# Changing a nanobody against the exodeoxyribonuclease 7 small subunit

The target is the exodeoxyribonuclease 7 small subunit from Thermodesulfobacteriota: MKSKMKFEDALVELKEIIKKLESGNLPLEDSIKLFQEGTELISFSHKKLSEIRKKVEILVEKNGETAFEDFEPES

The starting nanobody, numbered sequentially along its chain: QVQLQESGGGLVQAGGSLRLTCALSERISSFPYVGWFRQPPGKEREFVASLKPLIGRAHYTDSVKGRFTISRDNAENTLYLQMNSLKTEDTAVYYCAANNSVLYPDDEYYDYWGQGTQVTVSS

Folding the sequences together gives this model.
């Protein structure tokens, strides 16, 4: 089964990365690598939030369109 | 050019143990994930175990939990798979792999792969 990381999993992973970086137990090169992994997770999370926001905007528009289309006159 | 080379495969009786070794041309810590996969006879390659080296977190497929252990050496270029309580269904070609993406920890879309080592478990 093909799967990509879920938004919630990305947040859990990011919390683990931050905790490890804050511990100060890594050589500089390893800290840079882990920071780079964190930035990838942030970018992924931002894209997911943008997708959710767009779905909410579409839902709001549909509710507005439904109210607008309640009546059409016959001629 | 990332290179991975497996070794340690062979013939073993059911209930026995083997340790697979993977030599990497780069530091394991350079990869968000490293792992082991296997291809049983006549079947598709499947996930076995992964390690996130800088965190130390390991994941295992259900069928190997408690029997297999993924680990690395302190020199940071060698990945291991300790296989205990082996069963005939563990018979497969085992592959070492490394991934550049934190987004696909258990996916077969790892970026770099070894040539494989045969493990055969006899009853």
């Amino acid at each position: 089964m093909k799967s990509k990381m879920k938004f919630e999993d990305a947040l859990v992973e990011l919390k683990e990365i931050i905790k490890k970086l804050e511990s100060g137990n890594l050589p500089l090169e390893d800290s840079i690598k882990l920071f780079q992994e964190g930035t990838e997770l942030i970018s992924f999370s931002h894209k997911k939030l943008s997708e959710i926001r767009k779905k909410v905007e579409i839902l709001v528009e549909k509710n507005g369109e439904t109210a607008f289309e309640d009546f059409e006159p016959e001629s | 050019q990332v290179q991975l080379q497996e070794s340690g495969g062979g013939l073993v009786q059911a209930g026995g143990s083997l340790r697979l070794t993977c030599a990497l041309s780069e530091r394991i810590s350079s990869f968000p994930y490293v792992g082991w996969f296997r291809q049983p006879p006549g079947k598709e390659r499947e996930f076995v175990a992964s390690l996130k080296p800088l965190i130390g977190r390991a994941h295992y497929t259900d069928s190997v939990k408690g029997r297999f252990t993924i680990s690395r050496d302190n020199a940071e270029n060698t990945l291991y798979l300790q296989m205990n309580s082996l069963k005939t269904e563990d018979t497969a070609v085992y592959y070492c792999a490394a991934n550049n993406s934190v987004l696909y920890p258990d996916d077969e879309y790892y970026d770099y792969w070894g040539q494989g080592t045969q493990v055969t478990v006899s009853s």

All structures and outcomes here are computed by a structural model and remain unverified by experiment.

1. The binder's S30, in CDR1, only grazes the target's K33. What does S30G do? Prediction: The modelled interaction is essentially unchanged. Glycine grazes K33 too, so the serine side chain probably contributes little. The starting sequence remains the working design.

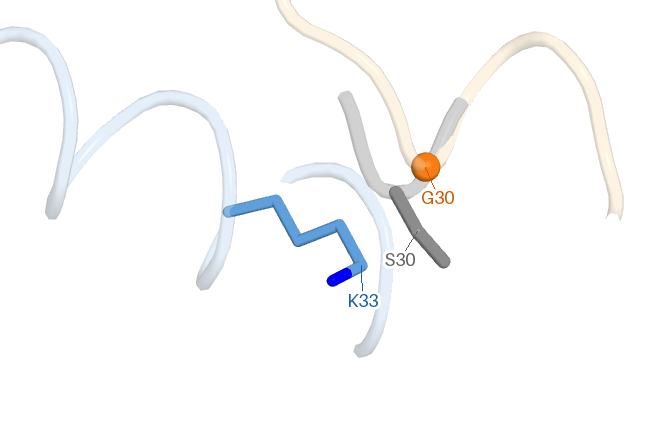
S30G beside target K33, with the old side chain gray, the new one orange and target residues blue. Throughout, dashed lines are the polar contacts of just the one model drawn; the text counts only contacts that most of the models share.

2. Binder R27 in CDR1 forms salt bridges with target E29 and D30. In CDR3, S101 hydrogen-bonds to target E40, while L103 bonds backbone to backbone with M5 and rests against F44. How does R27K+S101G+L103Y fare? Prediction: The modelled interaction gets weaker. The binder cannot be placed reliably, and no single change can be blamed.

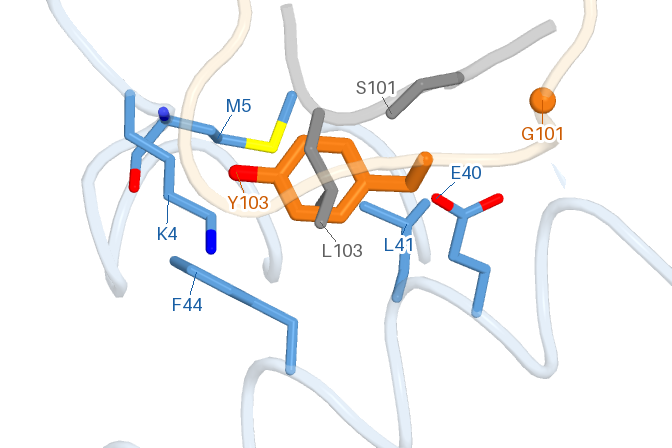
L103Y and S101G overlaid on the earlier pose, near target M5, E40 and F44.

3. What if S101L alone replaces the serine bonded to target E40? Prediction: Again the modelled interaction weakens. No dependable pose emerges; a bulky, nonpolar side chain may fit poorly beside this carboxylate.

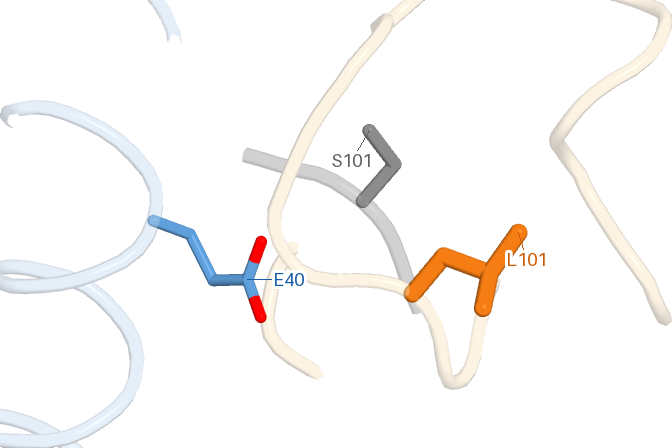
S101L next to target E40.

4. Binder Y104, in CDR3, lies against target K4. What follows from Y104N? Prediction: The modelled interaction gets stronger, and this becomes the working design. Asparagine only brushes target K2, S3 and K4, but binder L103 gains a backbone hydrogen bond to S3, I55 meets target I17, and R57 leans on E16. Removing the ring may let neighboring residues settle closer.

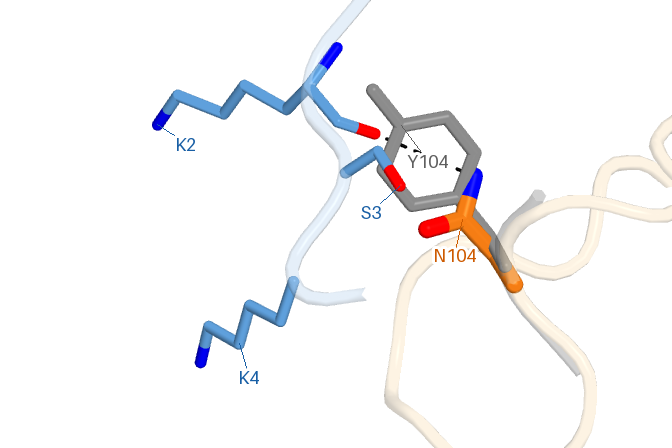
Y104N with target K2, S3 and K4.

5. Binder V102, in CDR3, sits against target E37, E40 and L41. How does the slightly longer side chain of V102L do? Prediction: It weakens the modelled interaction. Leucine keeps E37 and L41 but loses E40, and binder L103 loses its bond to target S3. In this version of the loop, the extra length seems to disturb the fit.

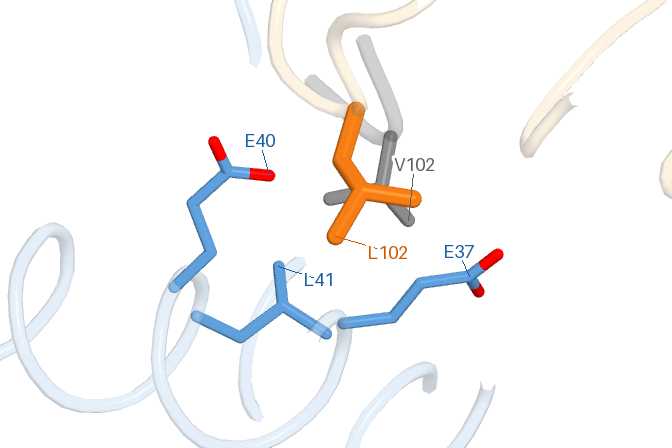
V102L among target E37, E40 and L41.

6. In CDR1, binder S29 skims target K33 and P32 touches E37; in CDR2, R57 forms salt bridges with target E13 and E16. What comes of S29L+P32V+R57I? Prediction: A weaker modelled interaction. The binder shifts, I57 makes uncharged contact with target V12, E13 and E16, and binder Y33 loses its hydrogen bond to E13. Losing the salt bridges may matter, though the changes are not tested separately.

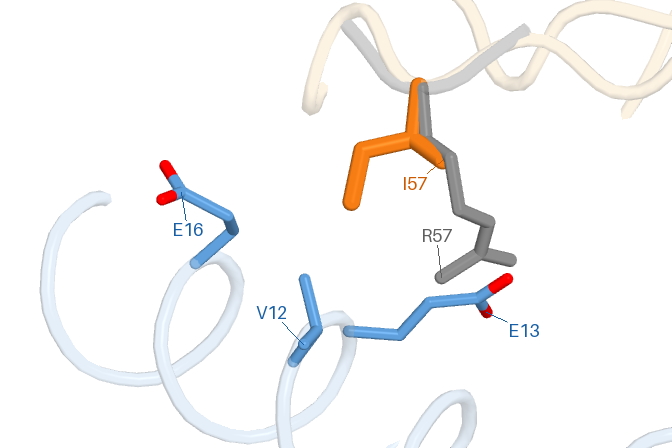
R57I near target V12, E13 and E16, with the old binder overlaid on the new pose.

7. Binder I55, in CDR2, nestles against target E16, I17, K20 and L34. V102 touches target E37, E40 and L41, and Y109 in CDR3 brushes K2 and K4. What about I55L+V102L+Y109F? Prediction: The modelled interaction gets weaker. L55 keeps the same partners and F109 rests on target K2, but the pose moves and binder L103 loses its bond to S3. V102L alone also costs that bond, so it may contribute here.

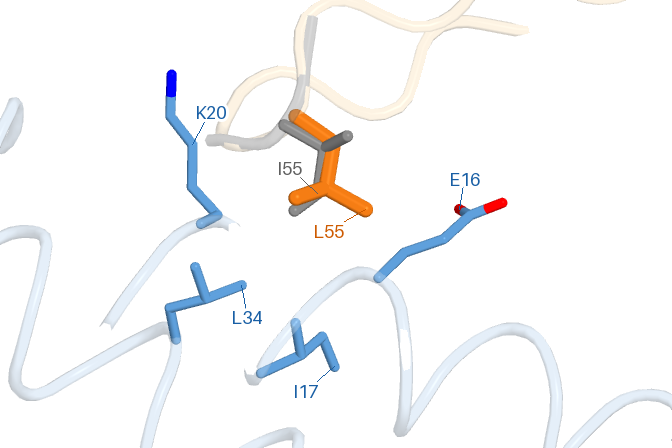
I55L with target E16, I17, K20 and L34.

8. Binder Y109 has only glancing contact with target K2 and K4. Does Y109R make a difference? Prediction: The modelled interaction stays about level, and the change is not kept. Arginine merely skims target M1 and K2, suggesting that little depends on this side chain here.

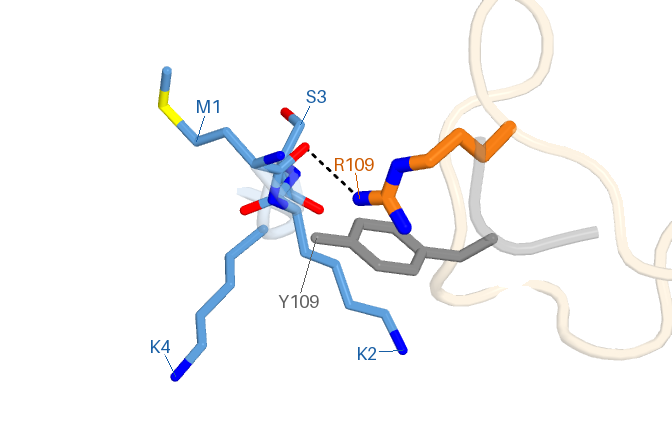
Y109R beside target M1, K2, S3 and K4.

9. Binder L103 bonds to target S3 through its backbone and meets F44 with its side chain. What happens with L103A? Prediction: The modelled interaction weakens. The binder shifts, and alanine touches target E40 in place of S3 and F44. Leucine's nonpolar reach toward the aromatic ring probably helps hold the loop in position.

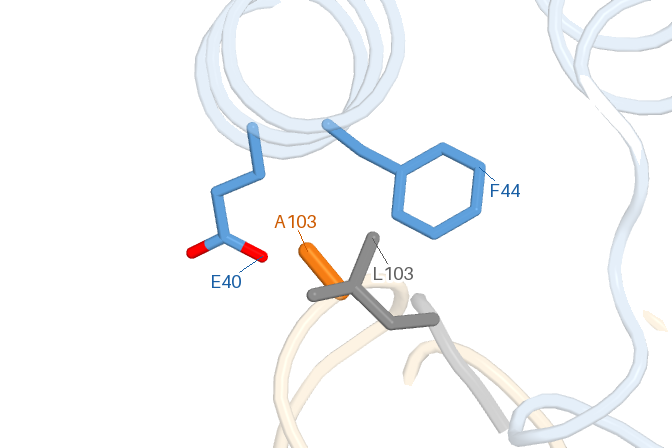
L103A near target E40 and F44, with the old binder overlaid on the new pose.

10. Binder I55 touches target E16, I17, K20 and L34, L103 holds S3 and F44, and E108 in CDR3 has no lasting partner. Where does I55R+L103S+E108I lead? Prediction: To a much weaker modelled interaction. No reliable placement is found. Making two hydrophobic contact residues polar is a plausible cause, but the effects cannot be separated.

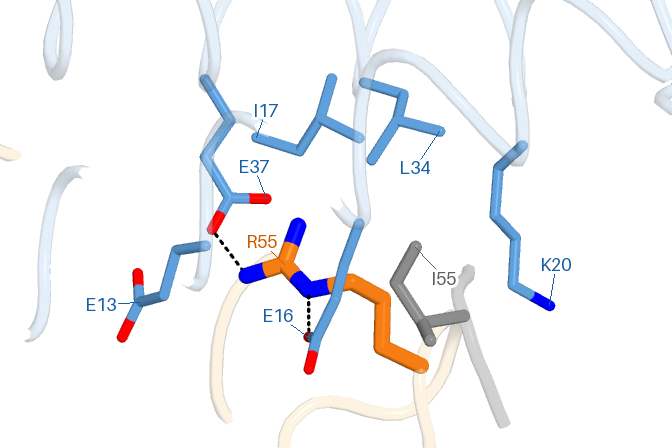
I55R amid target E16, I17, K20 and L34.

11. Binder P32 touches target E37, L54 in CDR2 lies against D30 and L34, and I55 covers the patch around I17. What does P32K+L54I+I55H bring? Prediction: The modelled interaction gets far weaker. The pose is too uncertain to read. Histidine may suit the nonpolar I17 and L34 poorly, though either other change could be responsible.

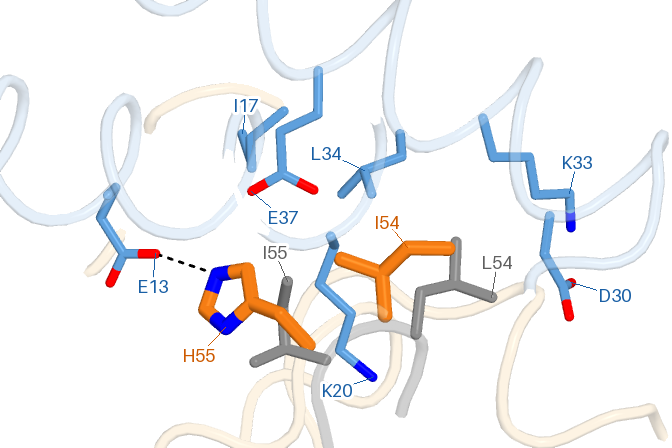
L54I and I55H near target I17, K20, D30 and L34.

12. Binder R57 pairs with target E13 and E16, while S29 now only grazes K33, and S101 grazes M1 and E40. How does S29Y+R57N+S101A turn out? Prediction: The modelled interaction weakens sharply. There is no trustworthy pose to explain why, although asparagine cannot supply arginine's positive charge.

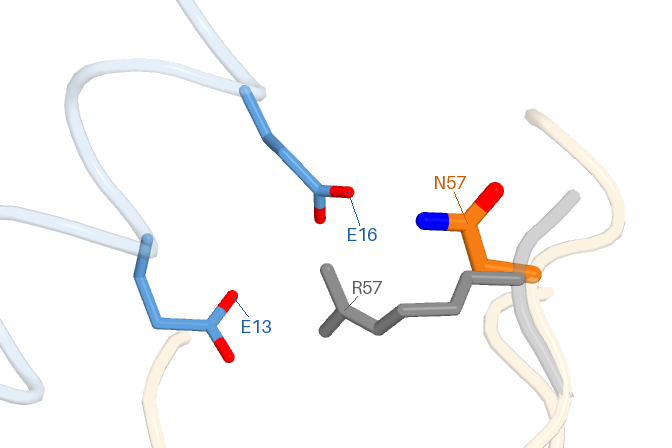
R57N overlaid on the earlier pose, with target E13 and E16.

13. Back at binder V102, against target E37, E40 and L41, what does an aromatic ring do in V102Y? Prediction: It makes the modelled interaction much weaker. Tyrosine hydrogen-bonds to target Q36 but loses L41, and binder L103 loses its bond to S3. The ring is probably too large for the space.

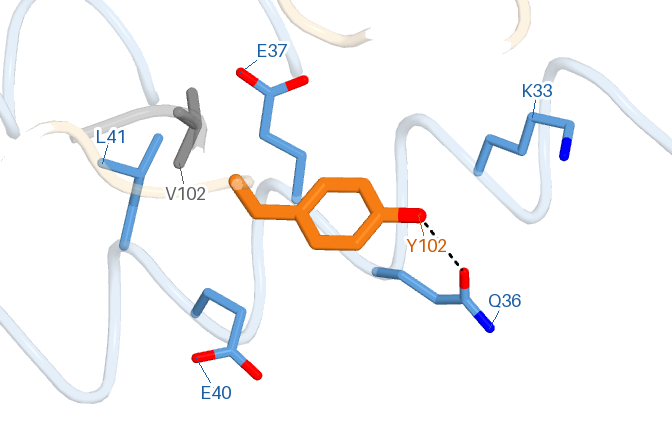
V102Y with target Q36, E37, E40 and L41.

14. Binder K52, in CDR2, touches target I17 and forms a salt bridge with E37. What is the effect of K52R? Prediction: The modelled interaction strengthens, giving a new working design. Arginine pairs with both E13 and E37, and binder L103 gains contact with target L41, although R57 draws away from E16. The broad guanidinium group likely spans the two glutamates better than lysine's amine.

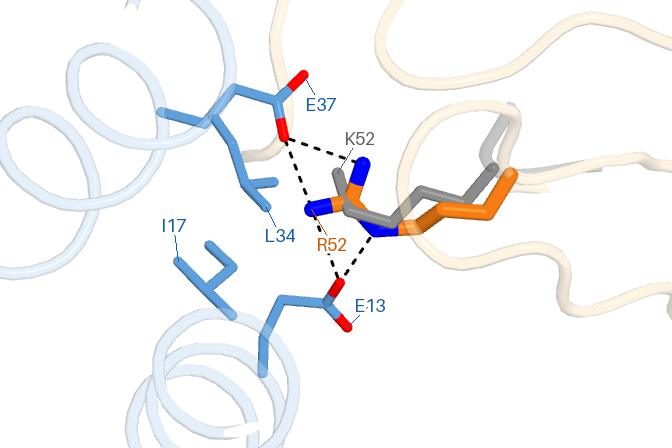
K52R among target E13, I17 and E37.

15. Binder R57 now pairs with target E13, and L103 bonds to S3 and touches E40, L41 and F44. D106, in CDR3, has no regular contact. What results from R57L+L103V+D106G? Prediction: The modelled interaction gets weaker. G106 gains a backbone bond with target K2, but L57 hardly reaches E13, V103 retains only L41 and F44, and binder S101 loses its bond to E40. These losses may outweigh the gain.

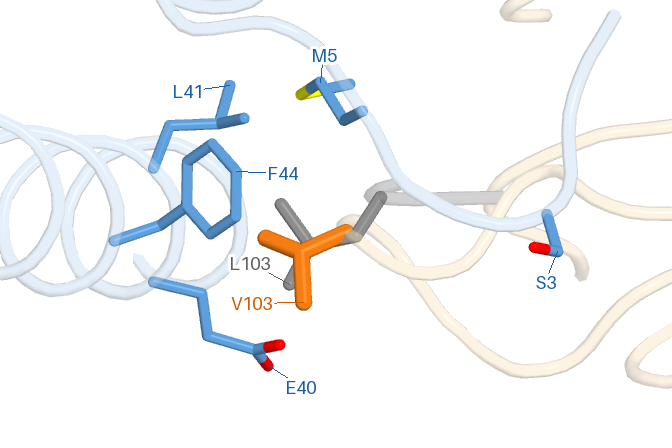
L103V near target S3, E40, L41 and F44.

16. Binder P53, in CDR2, and D106 both lack steady partners, while V102 touches target E13, E37, E40 and L41. What does P53V+V102L+D106G do? Prediction: The modelled interaction gets stronger, and all three changes enter the working design. G106 bonds backbone to backbone with target K2 and S3, as L103 does with M5; binder P105 meets K4, and S29 bonds to D30. L102 touches E37, E40 and L41, while V53 makes no steady contact. Binder P32, I55 and S101 let go of target E37, K20 and E40, respectively. Closer pairing with the target's N-terminus may explain the gain, but no single change can take credit. V102L is unfavorable alone in design 5, so its context seems to matter.

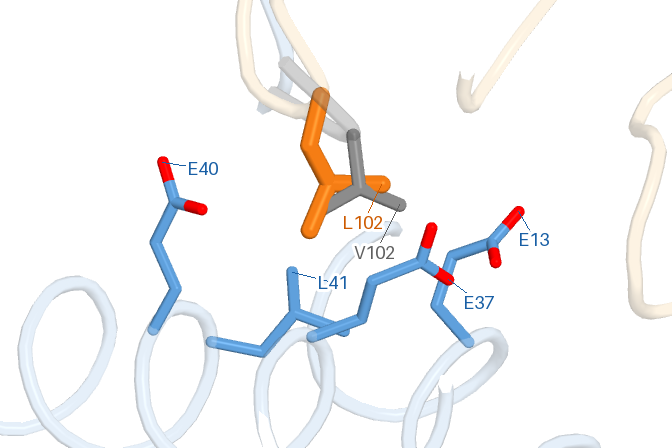
V102L with target E13, E37, E40 and L41.

17. Binder R52 forms salt bridges with target E13 and E37. How does R52Y compare? Prediction: The modelled interaction is far weaker. Tyrosine touches E13 and hydrogen-bonds to E37, but both salt bridges disappear. This acidic pair appears to call for a positive charge.

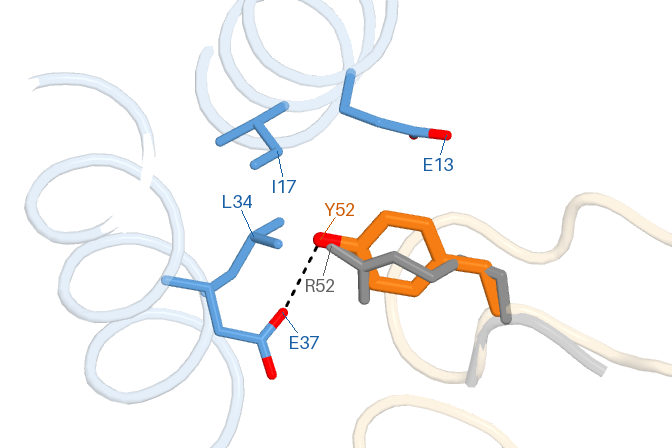
R52Y near target E13, I17 and E37.

18. Binder L102 lies against target E37, E40 and L41. What about L102N, similar in size but polar? Prediction: The modelled interaction weakens greatly. Asparagine finds no steady partner, the binder shifts, and the backbone bonds from L103 to target M5 and from G106 to K2 are lost. A nonpolar side chain here probably anchors the rest of the loop.

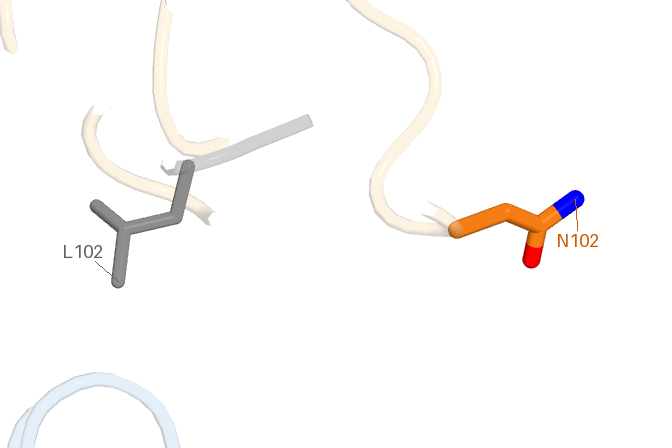
L102N, with the old binder overlaid on the new pose.

19. Binder G106 bonds to the backbone of target K2 and S3. What happens when G106L adds a side chain? Prediction: The modelled interaction gets weaker. Leucine rests against K2, but those backbone bonds vanish and binder P105 loses target K4. Glycine's small size and flexibility likely allow the two chains to approach.

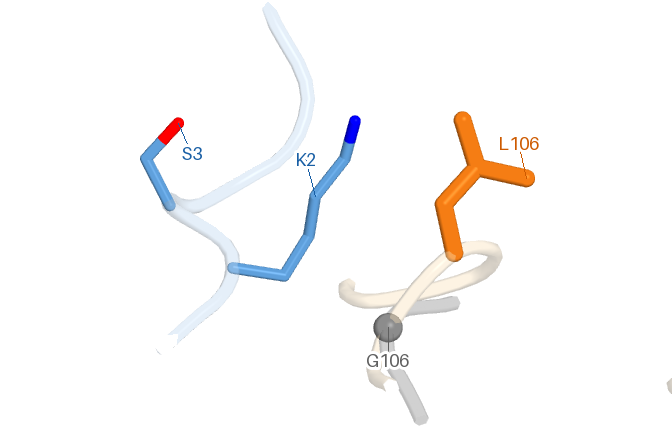
G106L beside target K2 and S3.

The best overall is design 16, carrying K52R+P53V+V102L+Y104N+D106G. Its modelled interaction is far stronger than the starting nanobody's, and its predicted interface is moderately confident.

Its sequence is: QVQLQESGGGLVQAGGSLRLTCALSERISSFPYVGWFRQPPGKEREFVASLRVLIGRAHYTDSVKGRFTISRDNAENTLYLQMNSLKTEDTAVYYCAANNSLLNPGDEYYDYWGQGTQVTVSS

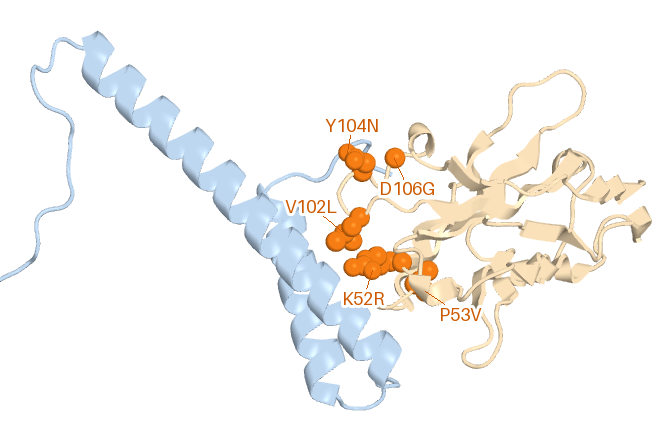
The final complex, with the target pale blue, the binder pale orange and side chains that differ from the start as orange spheres.

What does this target want from a binder? On its acidic helices, the predictions favor positive charge, above all arginine at binder position 52, between target E13 and E37. Binder R57 pairs with target E13 and E16, and R27 with E29 and D30, though neither is changed alone. The same caution applies to binder L54 and I55, which cover the nonpolar patch at target L34 and I17.

In CDR3, the predictions favor a medium aliphatic side chain at 102 against target L41, valine or leucine depending on context, and leucine at 103 to reach F44. Asparagine is preferred to tyrosine at 104, and glycine to leucine at 106, where the loop pairs with the backbone of the target's N-terminus. They disfavor tyrosine at 52, leucine at 101, tyrosine or asparagine at 102, and alanine at 103.